Side-chain swaps in a minibinder against enterobactin synthase component D

The target is enterobactin synthase component D, an enzyme involved in making the bacterial iron scavenger enterobactin. Its site is formed mostly by helices and loops, and mixes aromatic and aliphatic side chains with many charged ones.

Target sequence: MNALPPLPACCTPLDAAWPLPNVLPQALWLSTQFDPGQLAADDFQRSGIEAPPSIQRSVAKRQAEFLAGRLCARAALQQLQRLDWVPPIGDDRAPIWPEHICGSITHSSGRAAAIVADKRHWRGLGMDLEHLLSAERAAKLAEQILTPAELQRRDQLPAELHALAVTLTFSIKESLFKALYPLVHKRFYFEHAEVLEWSAEGPVRMRLLTDLSEEWQHGRELQGQFAVQDDHLLSLVAIKA

Starting binder, 67 residues: MDVEEYAGEAEEDLNEDDPDEKEFLKKLRKLMKKWRKAHKDGSPEAVKIMKQIILLILFFMFFRLNW

In silico complex, binder last:
Amino acid sequence: MNALPPLPACCTPLDAAWPLPNVLPQALWLSTQFDPGQLAADDFQRSGIEAPPSIQRSVAKRQAEFLAGRLCARAALQQLQRLDWVPPIGDDRAPIWPEHICGSITHSSGRAAAIVADKRHWRGLGMDLEHLLSAERAAKLAEQILTPAELQRRDQLPAELHALAVTLTFSIKESLFKALYPLVHKRFYFEHAEVLEWSAEGPVRMRLLTDLSEEWQHGRELQGQFAVQDDHLLSLVAIKA
Amino acid sequence: MDVEEYAGEAEEDLNEDDPDEKEFLKKLRKLMKKWRKAHKDGSPEAVKIMKQIILLILFFMFFRLNW
């Protein structure tokens, strides 16, 4: 009952090494790497993870991403509280967590991870993994991701940091949305938040530019963190209980 | 930016059997058709349509991230 099925060949052993500058007390993180080319037709069945219809109809890349993310989430929940749970896809496309748990799942470029915590400690968790943008692509996407003030601050950085700034801003705003959405139940976009300050080992300071709820109004500040490894950026926004 | 290349990359991840992704694909193709016409004609509308396409693609990427 407590033993999980073996991992499929397309996934590496789950890794619990905390990847961000600041530990998150009472939260549990697991990651894996996966190769869609090694996904076998019966990997969902053998893993005990049900693929919803949308995933059954998807290409191998989407199926492998879903499987890898859910393998991380299931294992993290078992380690956190001995729960036997595989988050379904909700009607709003968010994963459905047990009532007293918050969490986030992310995947990019053959990597997947999940983070979970009891809501007594963390009431919002948002995590996002992105492949670093090339300098060319970052420059072309910047106006759609960054506010005018963020563009000005990026321009004050050395040119070699411009792509990192754009990638970070995209990723941390995704993490912010994921962390806040279960609390506010409203969609909001890149223009509705602004990164005020960041450094390689320091917090990412952010400000809301719109009202999302009585608690989460424009001008409210939040903090996140990020790390870069092997051409990937991982960001996290966590909201204390 | 080469909006044709960016749109093509986004389409590689679309699941035509998923109703919501099918709707995004339909909208993307419609905007690309409008953009190609405006671009060929040298219309300033081409820039506005290109921005709409980029925003749609960014929204799809956001939507895909295990929300």

Nothing here is measured: the structures and the effects on binding are all computational predictions. Each candidate makes one swap in the incumbent, the best binder so far.

1. Asn15Ser shortens a binder loop residue that rests against target Arg57. Once it is introduced, the binder is predicted to be neither tighter nor weaker. Serine only grazes Arg57, which suggests that this packing matters little. The starting design remains the incumbent.

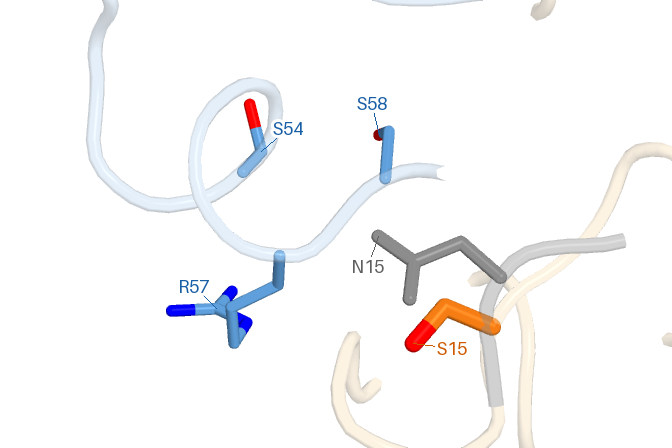
Asn15Ser with target Ser54, Arg57 and Ser58, showing the old side chain in gray, the new one in orange and target residues in blue. Each close-up shows one of several predicted models, with close polar atoms joined by dashes; the description keeps to bonds found in a majority of the models.

2. Met1Phe changes the binder's first residue, which lies against target Lys140 and Leu141. In this mutant, predicted binding is greatly enhanced. Phe1 contacts target Arg137 and Lys140 and makes a backbone hydrogen bond to Glu136. Elsewhere, binder Met50, Ile54 and Phe63 gain contacts with target Lys140, Leu141 and Tyr189, respectively. The ring probably sits well on the hydrocarbon stems of the basic side chains. This candidate becomes the incumbent.

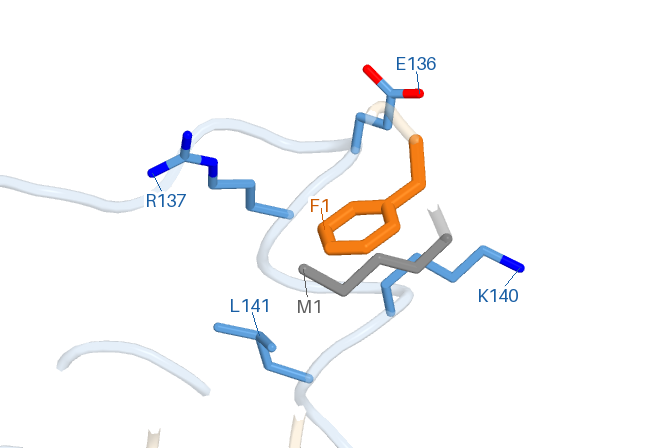
Met1Phe with target Glu136, Arg137, Lys140 and Leu141.

3. Asn15Met replaces an amide that, in the new incumbent, touches target Arg57 and hydrogen-bonds to the backbone of target Ser54. Taken on its own, the swap appears neutral for predicted binding. Methionine leans on target Ser54 and Arg62, perhaps making up for the lost bond with packing. Asn15 stays.

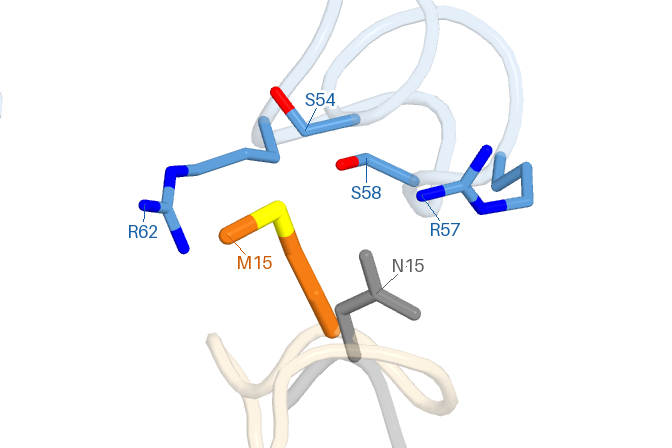
Asn15Met with target Ser54, Arg57, Ser58 and Arg62.

4. Phe1Val puts a small, branched side chain in place of the ring lying on target Arg137 and Lys140. The binder is now expected to bind far less readily. No reliable bound arrangement emerges; valine may lack the reach of either phenylalanine or methionine. Phe1 is kept.

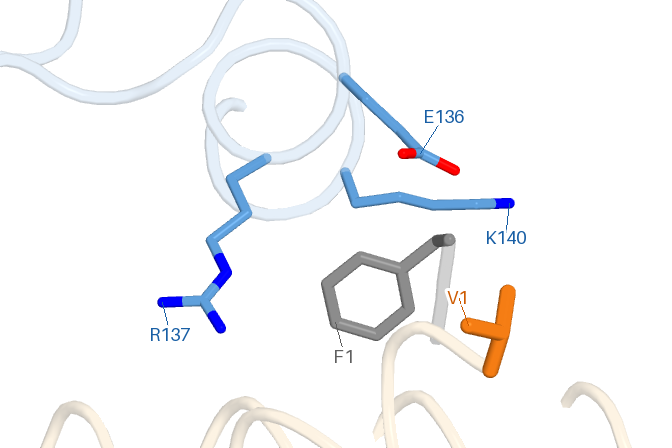
Phe1Val laid onto the incumbent's pose, with target Glu136, Arg137 and Lys140.

5. Tyr6Phe removes the hydroxyl from a ring in binder helix 1 that contacts target Arg137 and Leu141. Computed against the incumbent, the outcome is flat for binding. Phenylalanine keeps both contacts, so the hydroxyl seems dispensable. The incumbent is unchanged.

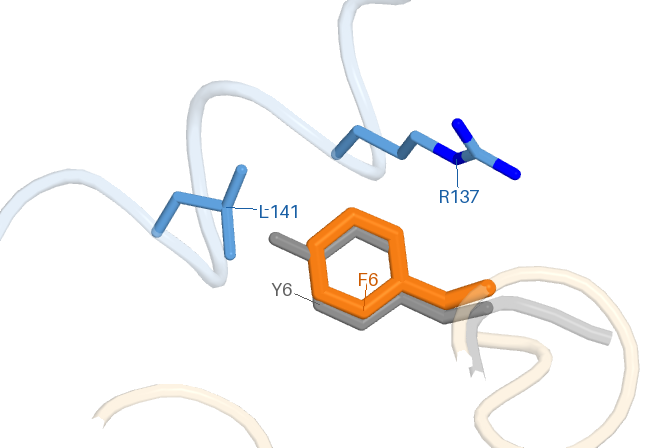
Tyr6Phe with target Arg137 and Leu141.

6. Asp13Leu replaces a helix 1 acid that sits against target Lys61 and Arg62, with a salt bridge to the former and a backbone hydrogen bond to the latter. For this variant, binding is expected to fall sharply relative to the incumbent. The binder cannot be placed with confidence, plausibly because leucine offers no charge to pair with this basic patch. Asp13 stays.

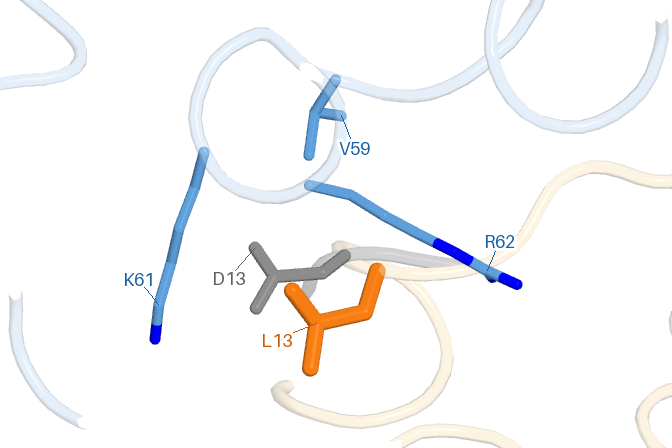
Asp13Leu with target Val59, Lys61 and Arg62.

7. Phe62Asp puts an acid in binder helix 3, where the ring nestles among target Lys173, Glu174, Phe177, Tyr189 and Phe190. Once it is introduced, the binder is predicted to become much weaker. Its position on the target is uncertain. Aspartate probably both forfeits the aromatic packing and brings negative charge close to Glu174. The swap is dropped.

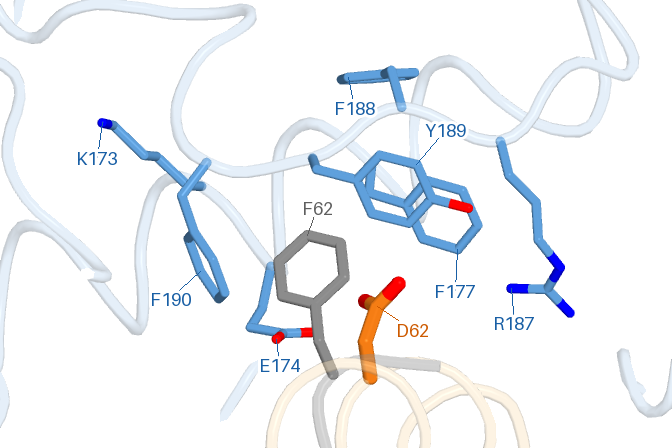
Phe62Asp with target residues including Lys173, Glu174, Phe177, Tyr189 and Phe190.

8. Glu9Gln neutralizes the helix 1 residue that forms a salt bridge with target Arg137. In this mutant, predicted binding is greatly diminished, and there is no dependable model of the complex. Because glutamine is nearly the same shape as glutamate, the lost charge is the likely cause. Glu9 is kept.

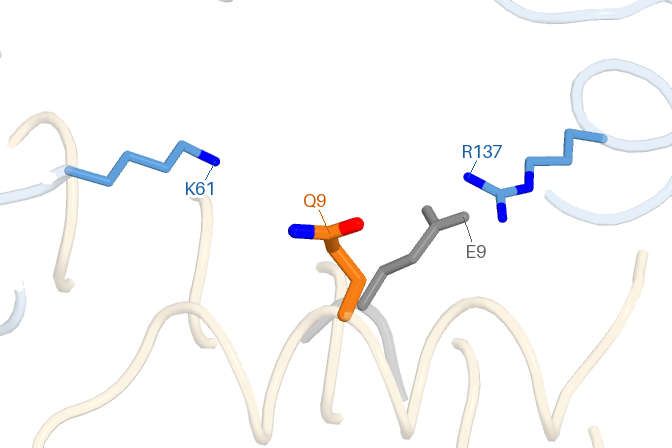
Glu9Gln laid onto the incumbent's pose, with target Lys61 and Arg137.

9. Phe62Ile substitutes an aliphatic side chain for the ring surrounded by target Lys173, Glu174, Phe177, Tyr189 and Phe190. Taken on its own, it appears to disfavor predicted binding strongly. Isoleucine still reaches Glu174, Phe177 and Phe190 but loses Lys173 and Tyr189. Binder Phe59 also loses its backbone hydrogen bond to target Tyr189, and binder Arg64 comes near the like-charged target Arg93. Together with Phe62Asp, this suggests that the pocket needs a large, flat side chain as well as a hydrophobic one. Phe62 stays.

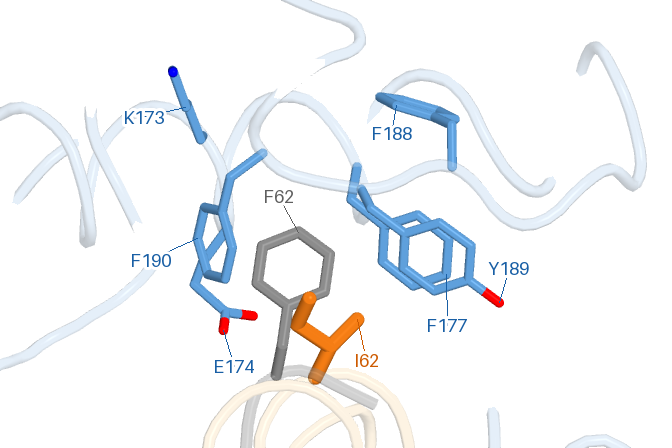
Phe62Ile with target Lys173, Glu174, Phe177, Phe188, Tyr189 and Phe190.

10. Asn66Leu alters a residue in the binder's tail that makes a backbone hydrogen bond to target Lys178. The binder is predicted to bind about as before. Leucine meets target Phe177 while binder Trp67 loses its contact with that ring, so gain and loss may cancel. The incumbent stands.

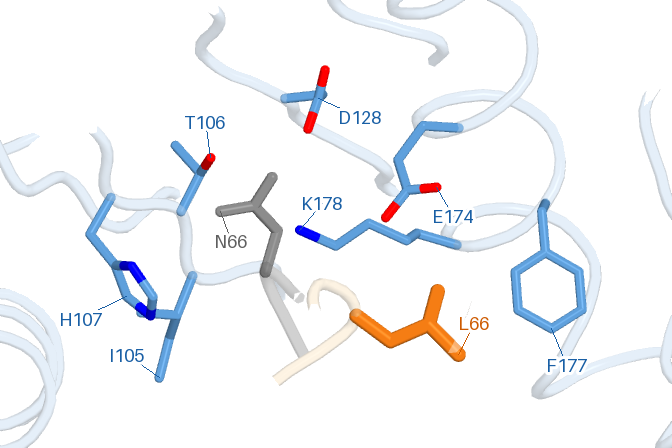
Asn66Leu with target residues including His107, Asp128, Glu174, Phe177 and Lys178.

11. Ile54Thr puts a smaller, polar residue where binder helix 3 presses on target Leu141 and Gln144. Computed against the incumbent, the outcome is strongly negative for binding. The modelled complex is too uncertain to read contacts from, but a loss of hydrophobic cover over Leu141 is a reasonable explanation. Ile54 is kept.

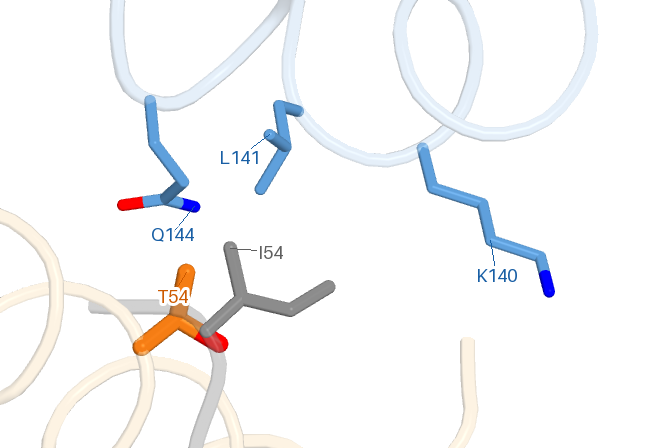
Ile54Thr with target Lys140, Leu141 and Gln144.

12. Arg64Ile replaces a positively charged helix 3 residue that lies close to target Arg62. For this variant, binding is expected to increase relative to the incumbent. Isoleucine rests on target Arg93, binder Leu55 gains contact with target Gln144, and binder Asn66 hydrogen-bonds to target Glu174. Relief of charge repulsion probably helps, along with the added packing. This candidate becomes the incumbent, carrying Phe1 and Ile64.

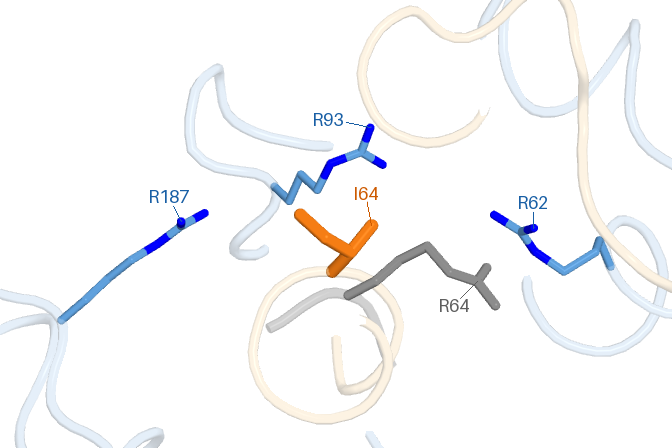
Arg64Ile with target Arg62, Arg93 and Arg187.

13. Ile64Val trims a carbon from the side chain now touching target Arg93. Once it is introduced, predicted binding becomes neither tighter nor weaker. Valine keeps that contact, while the hydrogen bond from binder Asn66 moves from target Glu174 to Glu130. Being uncharged seems to matter more here than exact size. Ile64 stays.

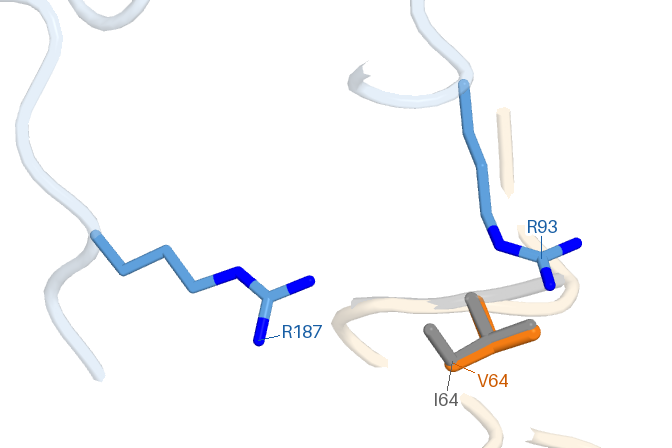
Ile64Val with target Arg93 and Arg187.

14. Leu14Ala shrinks a binder loop residue that only brushes target Arg62. In this mutant, predicted binding is enhanced. Alanine also makes scant contact with Arg62. Binder Asp13 loses its packing against target Lys61 and Arg62, and binder Asn66 switches its hydrogen bond from target Glu174 to Glu130. These contacts do not explain the gain. Ala14 joins Phe1 and Ile64 in the new incumbent.

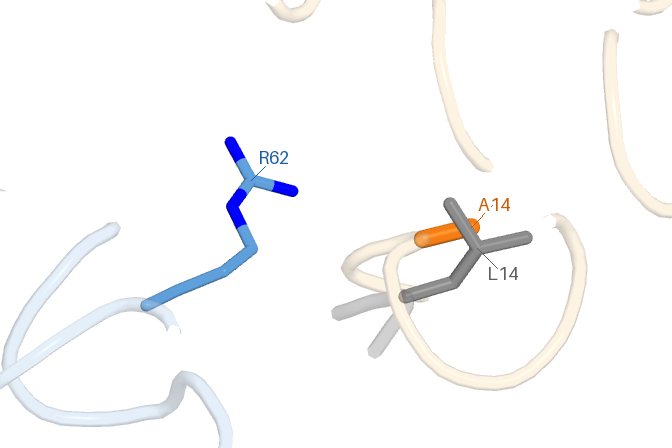
Leu14Ala with target Arg62.

15. Met61Ala cuts back a helix 3 side chain that lies on target Phe170. Taken on its own, the swap appears neutral for computed binding. Alanine hardly reaches target Phe170 or Glu174, while binder Asn15 gains a hydrogen bond to target Ser58 and binder Met50 meets target Lys140. The methionine's packing may be minor, or offset by these changes. Met61 is kept.

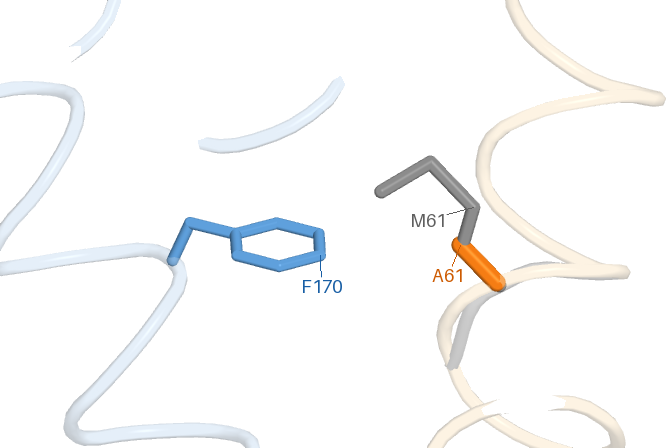
Met61Ala with target Phe170.

16. Glu12Tyr places a ring at a helix 1 position in marginal contact with target Val59. The binder is expected to bind about as readily as before. Tyrosine settles against Val59, and binder Asp13 regains packing with target Lys61, but the extra contact apparently adds little. The incumbent is unchanged.

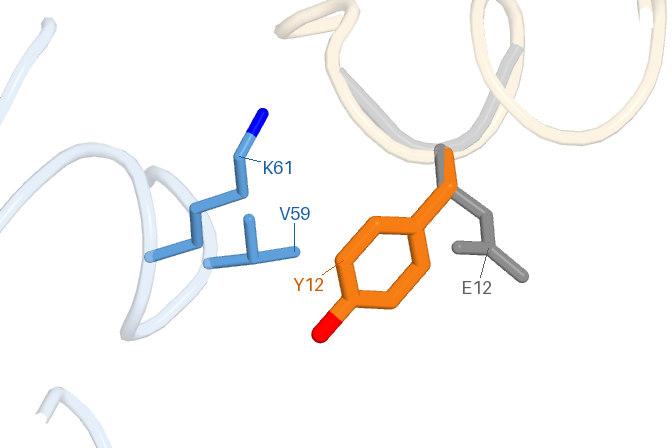
Glu12Tyr with target Val59 and Lys61.

17. Tyr6Arg exchanges the ring on target Arg137 and Leu141 for a flexible, positive side chain. Computed against the incumbent, the outcome is strongly negative for binding. Arginine still touches Arg137, bringing like charges together, and loses Leu141. Binder Phe1 also loses packing with target Glu136, as does binder Ile54 with target Lys140 and Leu141. Since phenylalanine is tolerated here, repulsion and the missing ring are the likely causes. Tyr6 stays.

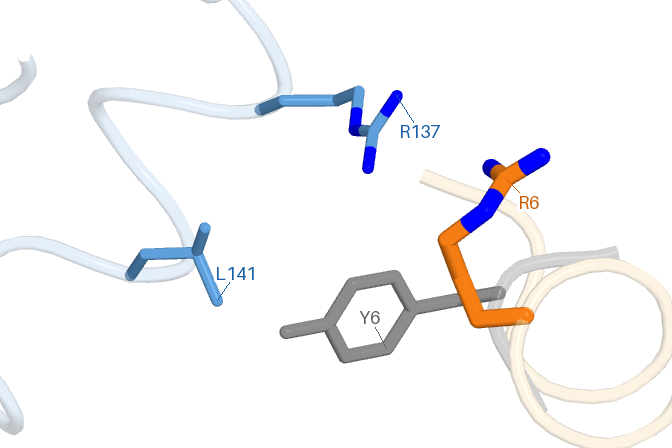
Tyr6Arg with target Arg137 and Leu141.

18. Phe59Ser removes the ring from a helix 3 residue that both lies against target Tyr189 and makes a backbone hydrogen bond to it. For this variant, binding is expected to stay about level with the incumbent. Serine gives up the packing but retains the hydrogen bond, which suggests that the ring contributes little. The swap is not carried forward.

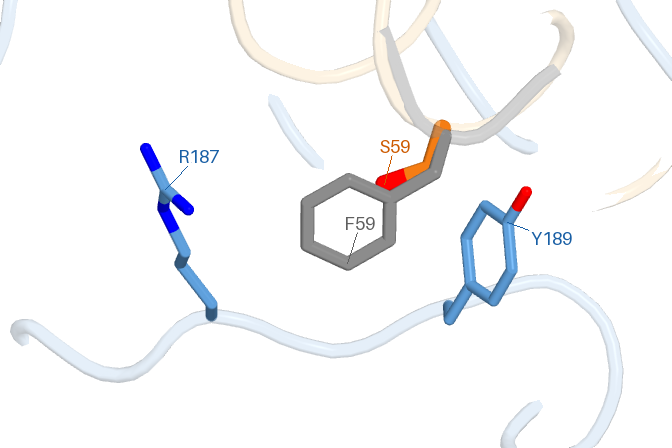
Phe59Ser with target Arg187 and Tyr189.

The best design overall is candidate 14, which combines Met1Phe, Leu14Ala and Arg64Ile. It is predicted to bind far better than the start, and its interface is modelled with confidence.

Final binder: FDVEEYAGEAEEDANEDDPDEKEFLKKLRKLMKKWRKAHKDGSPEAVKIMKQIILLILFFMFFILNW

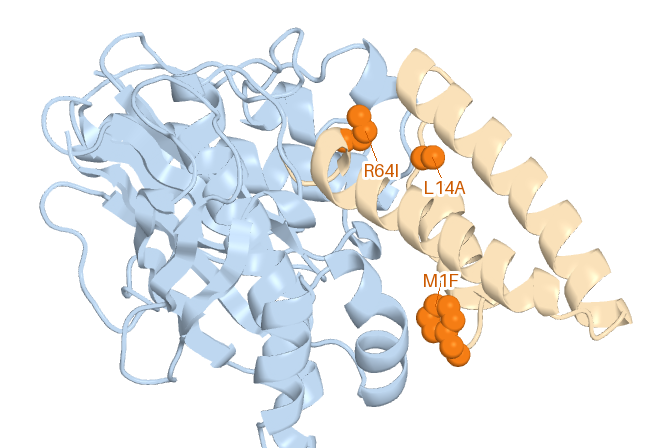
The whole final complex, with the target in pale blue, the binder in pale orange and the side chains that differ from the start as orange spheres.

Against this target, the predictions favor a binder that packs well in two regions. One is the pocket lined by target Phe177, Tyr189 and Phe190, which prefers the ring of binder Phe62 to either an acid or a branched aliphatic residue. The other runs from target Arg137 to Gln144. It favors phenylalanine at binder position 1, tyrosine or phenylalanine at 6, and isoleucine over threonine at 54.

Around that packing, the predictions favor acids facing the target's basic residues, notably binder Glu9 opposite target Arg137 and binder Asp13 opposite target Lys61. Binder position 64 does better with an uncharged isoleucine or valine, and position 14 prefers alanine to leucine for reasons that remain unclear. Binder positions 12, 15, 59, 61 and 66 tolerate the swaps tried without clear benefit. The changes to avoid, on these predictions, are shrinking the hydrophobic residues at binder positions 1, 54 and 62, removing the charge at 9 or 13, and placing arginine at 6 or 64 beside the target's own arginines.